Interviewer: The target is RNA polymerase sigma-70 factor from Bacteroidota, possibly a single domain of it.

Target sequence: MKNEENKLIKKLKAGDEGVFKRIFYLYSDRLFVWAYKITGDSLASADIVQDFFIRCWEKRDILPDKCSFKAYAYKSVYNASLNYLRDNKRFVYGYEITIDLIDDDVRDEDIEELKRLLLKAIDELPDRCKKIFVMTTMEKKKYTEVADLLGISVNTVKVQVSKAYRILKEKIG

Starting minibinder: SKLEKYKKMAEAAKKAIDDSLSDFIKAVKDGKVSRKELRKFMRKAQPNSLILLLALALIELEEEKQ

Folding the sequences together gives this model.
Amino acid sequence: MKNEENKLIKKLKAGDEGVFKRIFYLYSDRLFVWAYKITGDSLASADIVQDFFIRCWEKRDILPDKCSFKAYAYKSVYNASLNYLRDNKRFVYGYEITIDLIDDDVRDEDIEELKRLLLKAIDELPDRCKKIFVMTTMEKKKYTEVADLLGISVNTVKVQVSKAYRILKEKIG
Amino acid sequence: SKLEKYKKMAEAAKKAIDDSLSDFIKAVKDGKVSRKELRKFMRKAQPNSLILLLALALIELEEEKQ
């Protein structure tokens, strides 16, 4: 595992364009979710991830040799997210980086995430629809669990999720 | 069908990502492209990654109805 990650960094340093595209596909959405969990701001999170990938390619010569790409990427985005919060004088409520936060990739719910426009569109969803969508899609709760937590039927959960996807699709076009 | 529509949406998003990343890489090699223009390419690629995620989620939901 880590030896393969170290090979990714070496290939990046060698200018392997295919490897750069592969890591973009592997990490772009996951890093966006990571930044969003820290910043609470979809537009800022998109910018942070975009800047990370720009720096990753432009300054590939100085990438660290002795850590996995995953560890490097998550730490870099975490630090950028904290800098964003400090620059905007926002508080970070109950959110600290731990080994468990890197585990977002090792959870059964590796499906993520939301694009800059998508998370903005989610913020604009009707409150009930948004809450159910976040619980099912971002937090990966089962429909039955969400139904129990909110005191509604599973069919209502399904209807609200479908409504959310239709609205999001219309906003992205 | 809805399923075919979502699959085409996913394919288009993937192509847009690939094209945008290729353009980004070429622009960096050129060395004459400003940071603002480099970000422009990445701003195209990154939102399509989220569109791809949305399309995949819609495919999954549609398949559960069947």
């Amino acid at each position: 595992m880590k030896n393969e990650e170290n090979k990714l960094i070496k290939k990046l340093k060698a200018g392997d364009e295919g490897v750069f595209k592969r890591i973009f596909y592997l990490y772009s959405d996951r890093l966006f979710v990571w930044a969003y969990k820290i910043t609470g701001d979809s537009l800022a999170s998109a910018d942070i991830v975009q800047d990370f990938f720009i720096r990753c390619w432009e300054k590939r010569d100085i990438l660290p040799d002795k850590c996995s790409f995953k560890a490097y990427a998550y730490k870099s985005v975490y630090n950028a997210s904290l800098n964003y919060l400090r620059d905007n004088k926002r508080f970070v409520y109950g959110y600290e980086i731990t080994i468990d936060l890197i585990d977002d990739d090792v959870r059964d719910e590796d499906i993520e995430e939301l694009k800059r426009l998508l998370l903005k569109a989610i913020d604009e969803l009707p409150d009930r629809c948004k809450k159910i969508f976040v619980m099912t899609t971002m937090e990966k709760k089962k429909y039955t669990e969400v139904a129990d937590l909110l005191g509604i039927s599973v069919n209502t959960v399904k209807v609200q999720v479908s409504k959310a996807y239709r609205i999001l699709k219309e906003k992205i076009g | 069908s809805k399923l075919e529509k979502y699959k085409k949406m996913a394919e288009a998003a993937k192509k847009a990502i690939d094209d945008s990343l290729s353009d980004f890489i070429k622009a960096v090699k050129d060395g004459k492209v400003s940071r603002k223009e480099l970000r422009k390419f990445m701003r195209k690629a990154q939102p399509n990654s989220l569109i791809l995620l949305l399309a995949l989620a819609l495919i999954e939901l549609e398949e559960e109805k069947q």

Designer: All structures and effects here come from comparing computed predictions, not from measurements.

Interviewer: The first candidate has isoleucine in place of the binder's Leu54, which rests on the target's Tyr165. What happens?

Designer: Predicted affinity holds steady, so the starting design remains the reference. Ile54 lies against the target's Leu118 and Ile122 instead, apparently trading one hydrophobic contact for another.

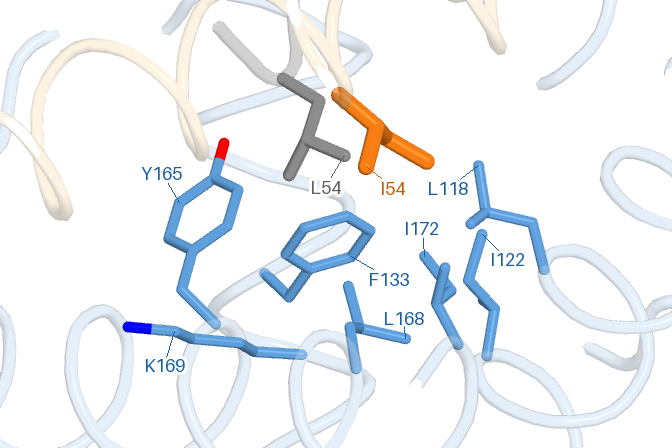
Isoleucine in place of Leu54, near the target's Leu118, Ile122 and Tyr165, with the old side chain gray, the new one orange and target residues blue. Dashes in these pictures mark polar contacts in a single prediction; the text counts only contacts that most of the models share.

Interviewer: What about lysine in place of Arg43, which leans on the target's Gln50?

Designer: No real change in affinity is expected. Lys43 only grazes the target's Asp47 and Gln50, so arginine's contact seems dispensable.

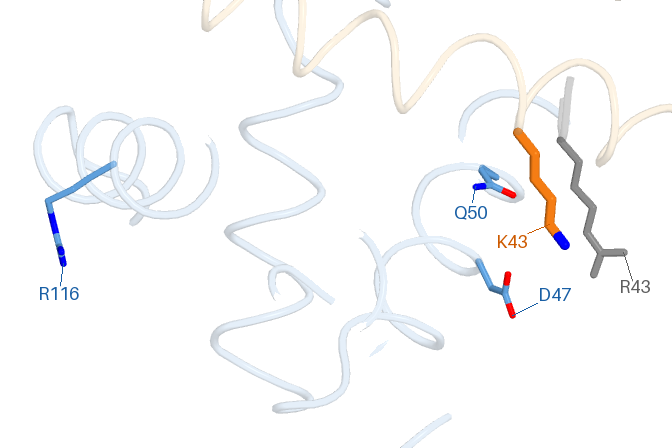
Lysine in place of Arg43, near the target's Asp47 and Gln50.

Interviewer: And phenylalanine in place of Leu53, which brushes the target's Asp29?

Designer: It is predicted to bind about equally well. The ring reaches the target's Thr137, but the binder's Lys14 stops packing against the target's Tyr25, perhaps offsetting that.

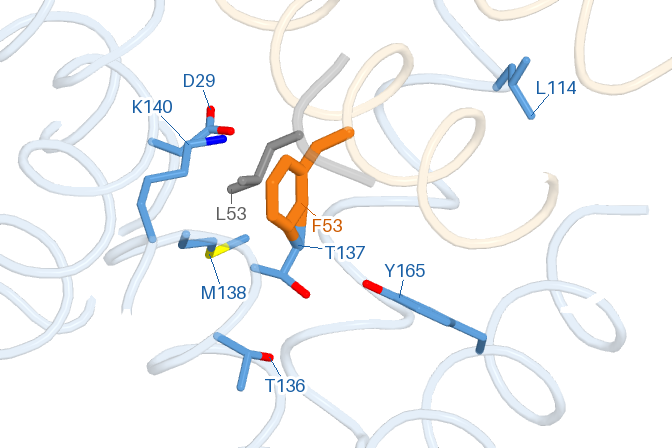
Phenylalanine in place of Leu53, near the target's Asp29 and Thr137.

Interviewer: Arg39 forms a salt bridge with the target's Asp51. What does histidine in its place do?

Designer: The complex is predicted to be about as stable. His39 sits against the target's Gln50, Asp51 and Ile54, and that packing may replace the bridge.

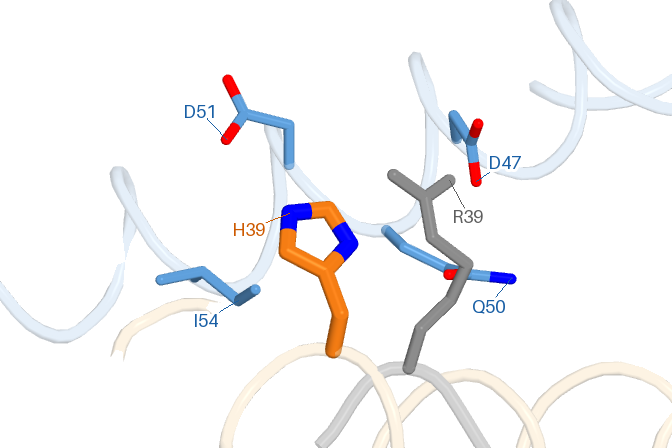
Histidine in place of Arg39, near the target's Gln50, Asp51 and Ile54.

Interviewer: In the binder's first helix, Phe24 contacts the target's Phe20, Ile54 and Trp57. How does asparagine fare in its place?

Designer: It is expected to reduce affinity sharply, and no reliable binding arrangement emerges. A small polar amide probably cannot cover that hydrophobic patch as the ring does.

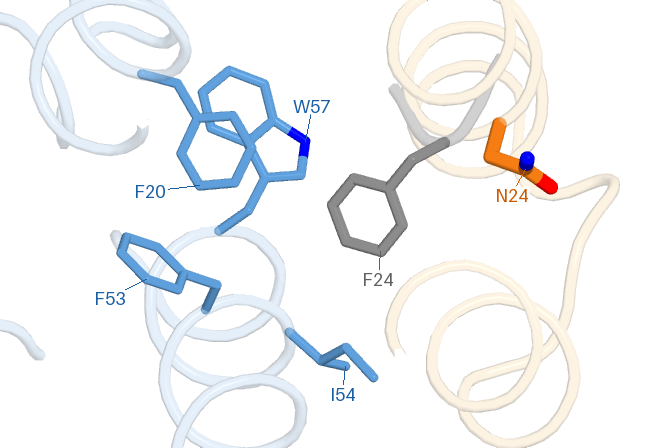
Asparagine in place of Phe24, overlaid on the earlier pose, with the target's Phe20, Ile54 and Trp57.

Interviewer: What about alanine in place of Leu21, which lies against the target's Lys21 and Phe24?

Designer: That candidate is predicted to bind far worse, with its placement uncertain. A methyl group is likely too short to reach the target's ring and the lysine's hydrocarbon stem.

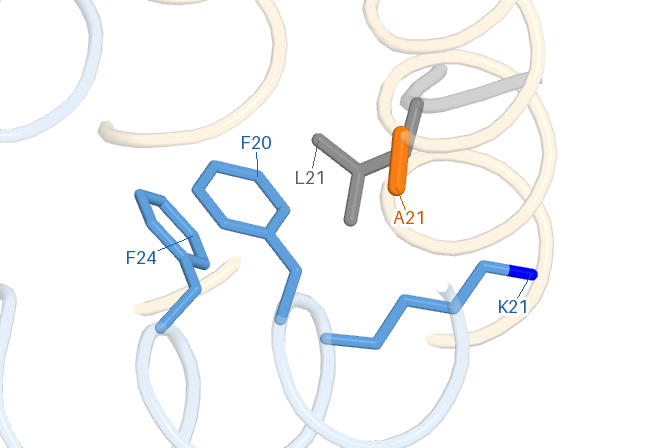
Alanine in place of Leu21, near the target's Lys21 and Phe24.

Interviewer: And isoleucine in place of Leu50, which touches the target's Leu118?

Designer: Expected affinity is essentially unchanged. Ile50 keeps the contact, suggesting either branched shape serves.

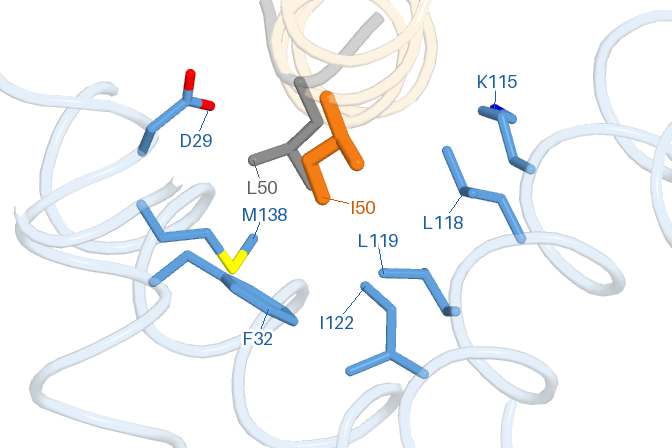
Isoleucine in place of Leu50, near the target's Leu118.

Interviewer: Asn48 has no consistent contact with the target. What comes of phenylalanine in its place?

Designer: The edit is predicted to destabilize the complex. Phe48 meets the target's Ile111, while the binder's Leu54 leaves the target's Tyr165. The ring may nudge the helix unfavorably, but the contacts don't settle it: Leu54 also loses that contact in candidates that fare no worse.

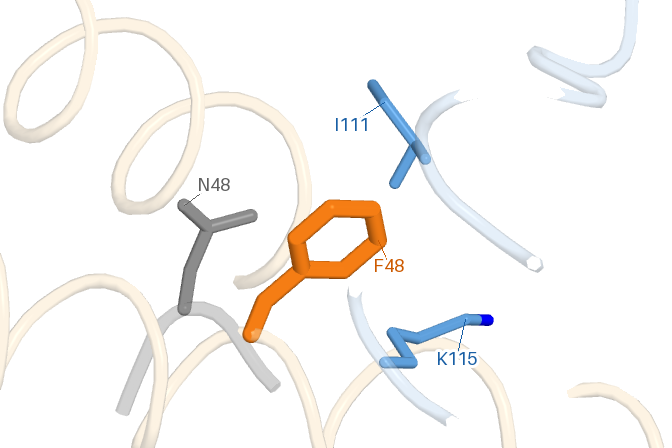
Phenylalanine in place of Asn48, near the target's Ile111 and Lys115.

Interviewer: What about asparagine in place of Pro47, which skims the target's Lys115?

Designer: This is expected to enhance affinity greatly, and the candidate becomes the reference. Asn47 makes no lasting contact itself, but the binder shifts. Its Asp18 gains a backbone hydrogen bond with the target's Lys21, its Gln46 bonds to the backbone of the target's Ala46, and its Leu54 leaves the target's Tyr165. Proline restricts the backbone and lacks an amide hydrogen, so removing it plausibly lets the second helix settle better.

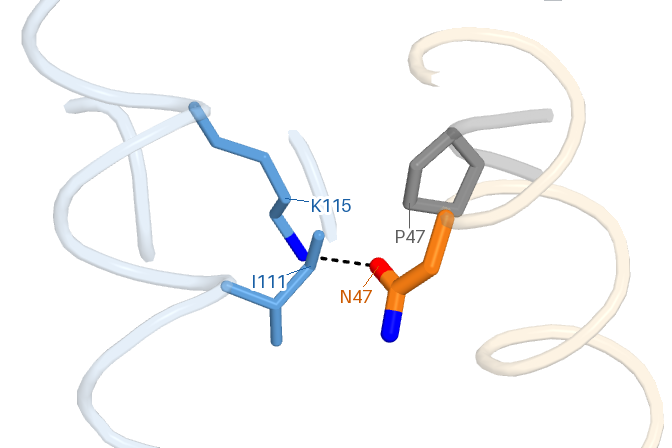
Asparagine in place of Pro47, near the target's Ile111 and Lys115.

Interviewer: With Asn47 carried forward, what does lysine do in place of Leu21, still against the target's Lys21 and Phe24?

Designer: The prediction is much worse binding, without a dependable pose. Lysine has the length but lacks leucine's branched hydrophobic tip, and its charge may also repel the target's Lys21.

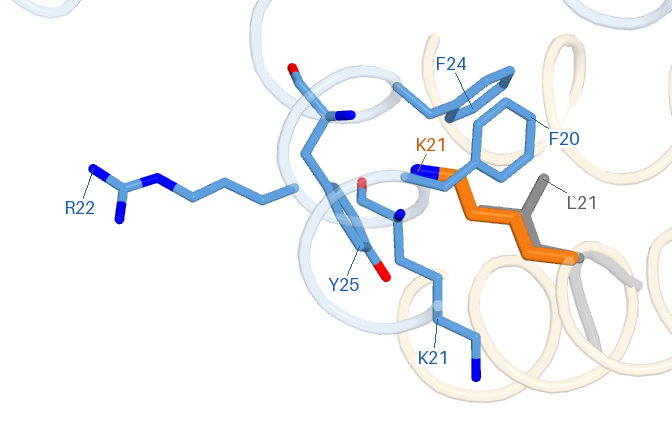
Lysine in place of Leu21, overlaid on the earlier pose, with the target's Lys21 and Phe24.

Interviewer: Arg35 touches the target's Ile54 and pairs with its Glu58. And with glutamine in its place?

Designer: Predicted binding stays level with the reference. Gln35 hardly reaches either residue, so this salt bridge seems to add little.

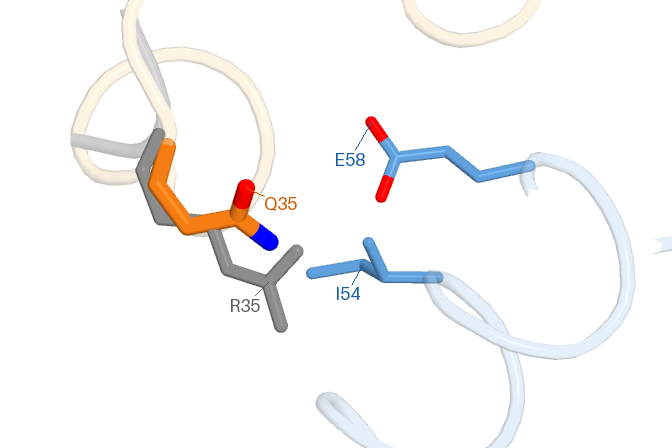
Glutamine in place of Arg35, with the old binder overlaid on the new pose, near the target's Ile54 and Glu58.

Interviewer: What about glutamine in place of Met42, which nestles among the target's Phe24, Gln50, Phe53 and Ile54?

Designer: It is expected to leave affinity much as it is. Gln42 keeps the target's Gln50 and Ile54 but loses both rings, which suggests those aromatic contacts are optional here.

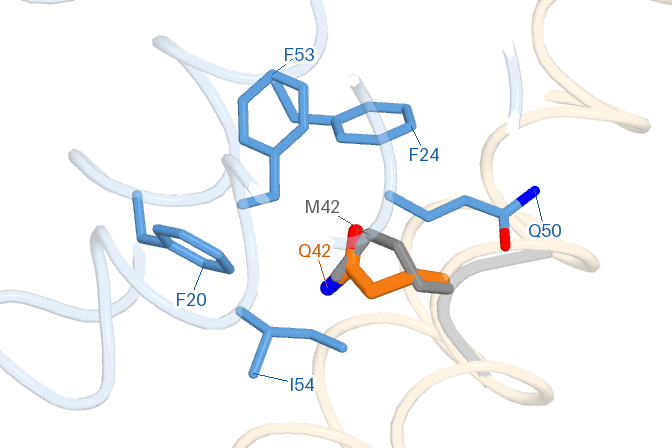
Glutamine in place of Met42, with the old binder overlaid on the new pose, near the target's Phe24, Gln50, Phe53 and Ile54.

Interviewer: And asparagine in place of Leu21, on the target's Lys21 and Phe24?

Designer: It is predicted to destabilize the complex severely, and no convincing pose appears. Asparagine is close to leucine in shape but polar. Taken with alanine and lysine, that points to a need for hydrophobic bulk.

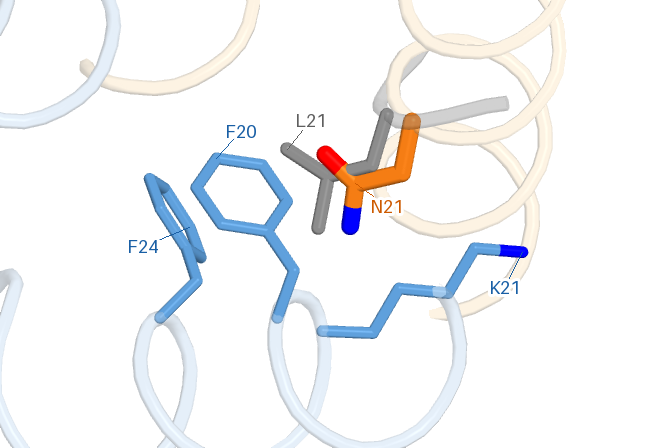
Asparagine in place of Leu21, overlaid on the earlier pose, with the target's Lys21 and Phe24.

Interviewer: How about leucine in place of Met42, amid the target's Phe24, Gln50, Phe53 and Ile54?

Designer: The candidate is predicted to bind much like the reference. Leu42 keeps all of those but the target's Phe24, and some neighboring contacts lapse. As with glutamine, a medium-sized side chain seems sufficient.

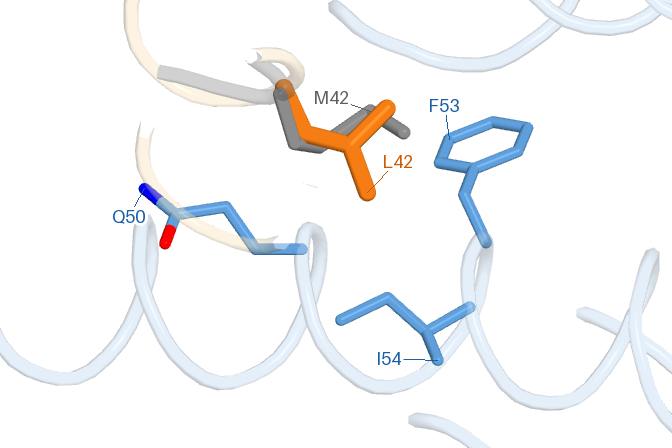
Leucine in place of Met42, with the old binder overlaid on the new pose, near the target's Gln50, Phe53 and Ile54.

Interviewer: In the reference, Ala57 has no steady partner on the target. What does tryptophan in its place do?

Designer: Expected affinity barely moves. Trp57 spreads over the target's Lys115, Arg116 and Leu119, and the contacts don't explain why that brings no gain.

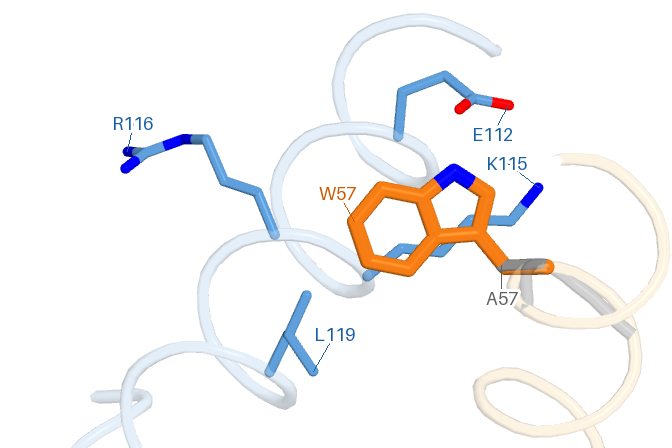
Tryptophan in place of Ala57, with the old binder overlaid on the new pose, near the target's Lys115, Arg116 and Leu119.

Interviewer: And alanine in place of Glu64, which makes no regular contact with the target?

Designer: The predicted stability of the complex is unaffected. Ala64 makes none either, so this position probably lies outside the interface.

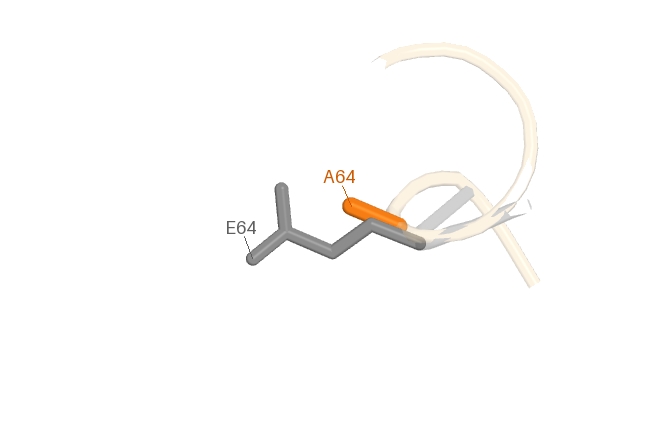
Alanine in place of Glu64, with the old binder overlaid on the new pose and no target residue close enough to draw.

Interviewer: What about glutamate in place of Ala45, which sits against the target's Phe24?

Designer: That is expected to reduce affinity substantially. Glu45 still touches the ring, while the binder's Arg43 loses the target's Gln50 and its Leu54 gains the target's Met138. Pressing a larger, charged group against an aromatic surface likely costs both room and hydration.

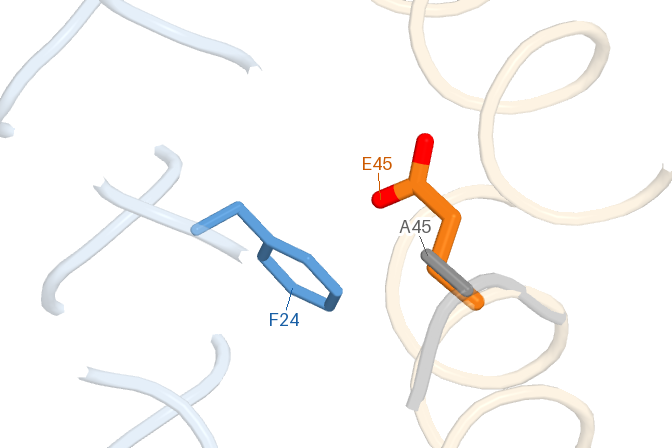
Glutamate in place of Ala45, with the old binder overlaid on the new pose, beside the target's Phe24.

Interviewer: Ile51 has no persistent contact with the target. What happens with asparagine in its place?

Designer: The candidate is predicted to bind better and becomes the reference. Asn51 lies against the target's Thr137 and Tyr165 and hydrogen-bonds to the tyrosine. The amide probably helps by offering a polar partner that isoleucine cannot.

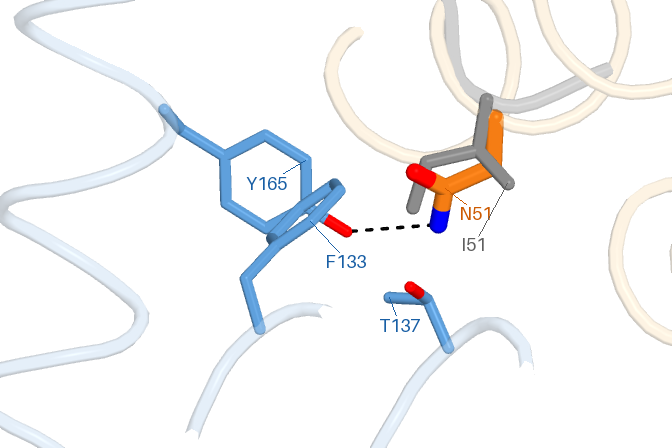
Asparagine in place of Ile51, with the old binder overlaid on the new pose, near the target's Thr137 and Tyr165.

Interviewer: Which design is best overall?

Designer: The one with asparagine in place of both Pro47 and Ile51. It is predicted to bind far better than the start, with a confidently modelled interface.

Its sequence: SKLEKYKKMAEAAKKAIDDSLSDFIKAVKDGKVSRKELRKFMRKAQNNSLNLLLALALIELEEEKQ

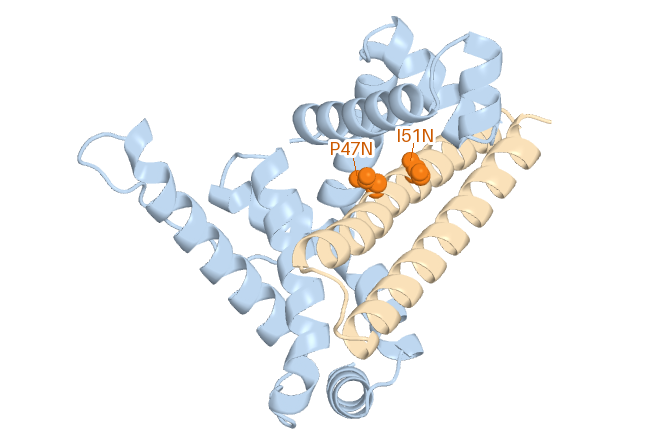
The whole final complex, with the target pale blue, the binder pale orange and the side chains that differ from the start as orange spheres.

Interviewer: So what does this target want from a binder?

Designer: The predictions favor large hydrophobic side chains in the binder's first helix: Leu21 against the target's Lys21 and Phe24, and Phe24 against the target's Phe20, Ile54 and Trp57. In the second helix they favor a small, uncharged residue at 45 and asparagines at 47 and 51. In the final model, Asn51 hydrogen-bonds to the target's Tyr165 and Asn47 to its Lys169, while the binder's Leu53, Leu54, Leu58 and Leu61 cover the patch around the target's Leu118 and Leu119.

Binder positions 35, 39, 42, 43, 57 and 64 tolerate the edits tried, so an extra contact or salt bridge does not guarantee better predicted binding. The predictions argue against shrinking Leu21, polar replacements at 21 or 24, glutamate at 45, proline at 47 and phenylalanine at 48.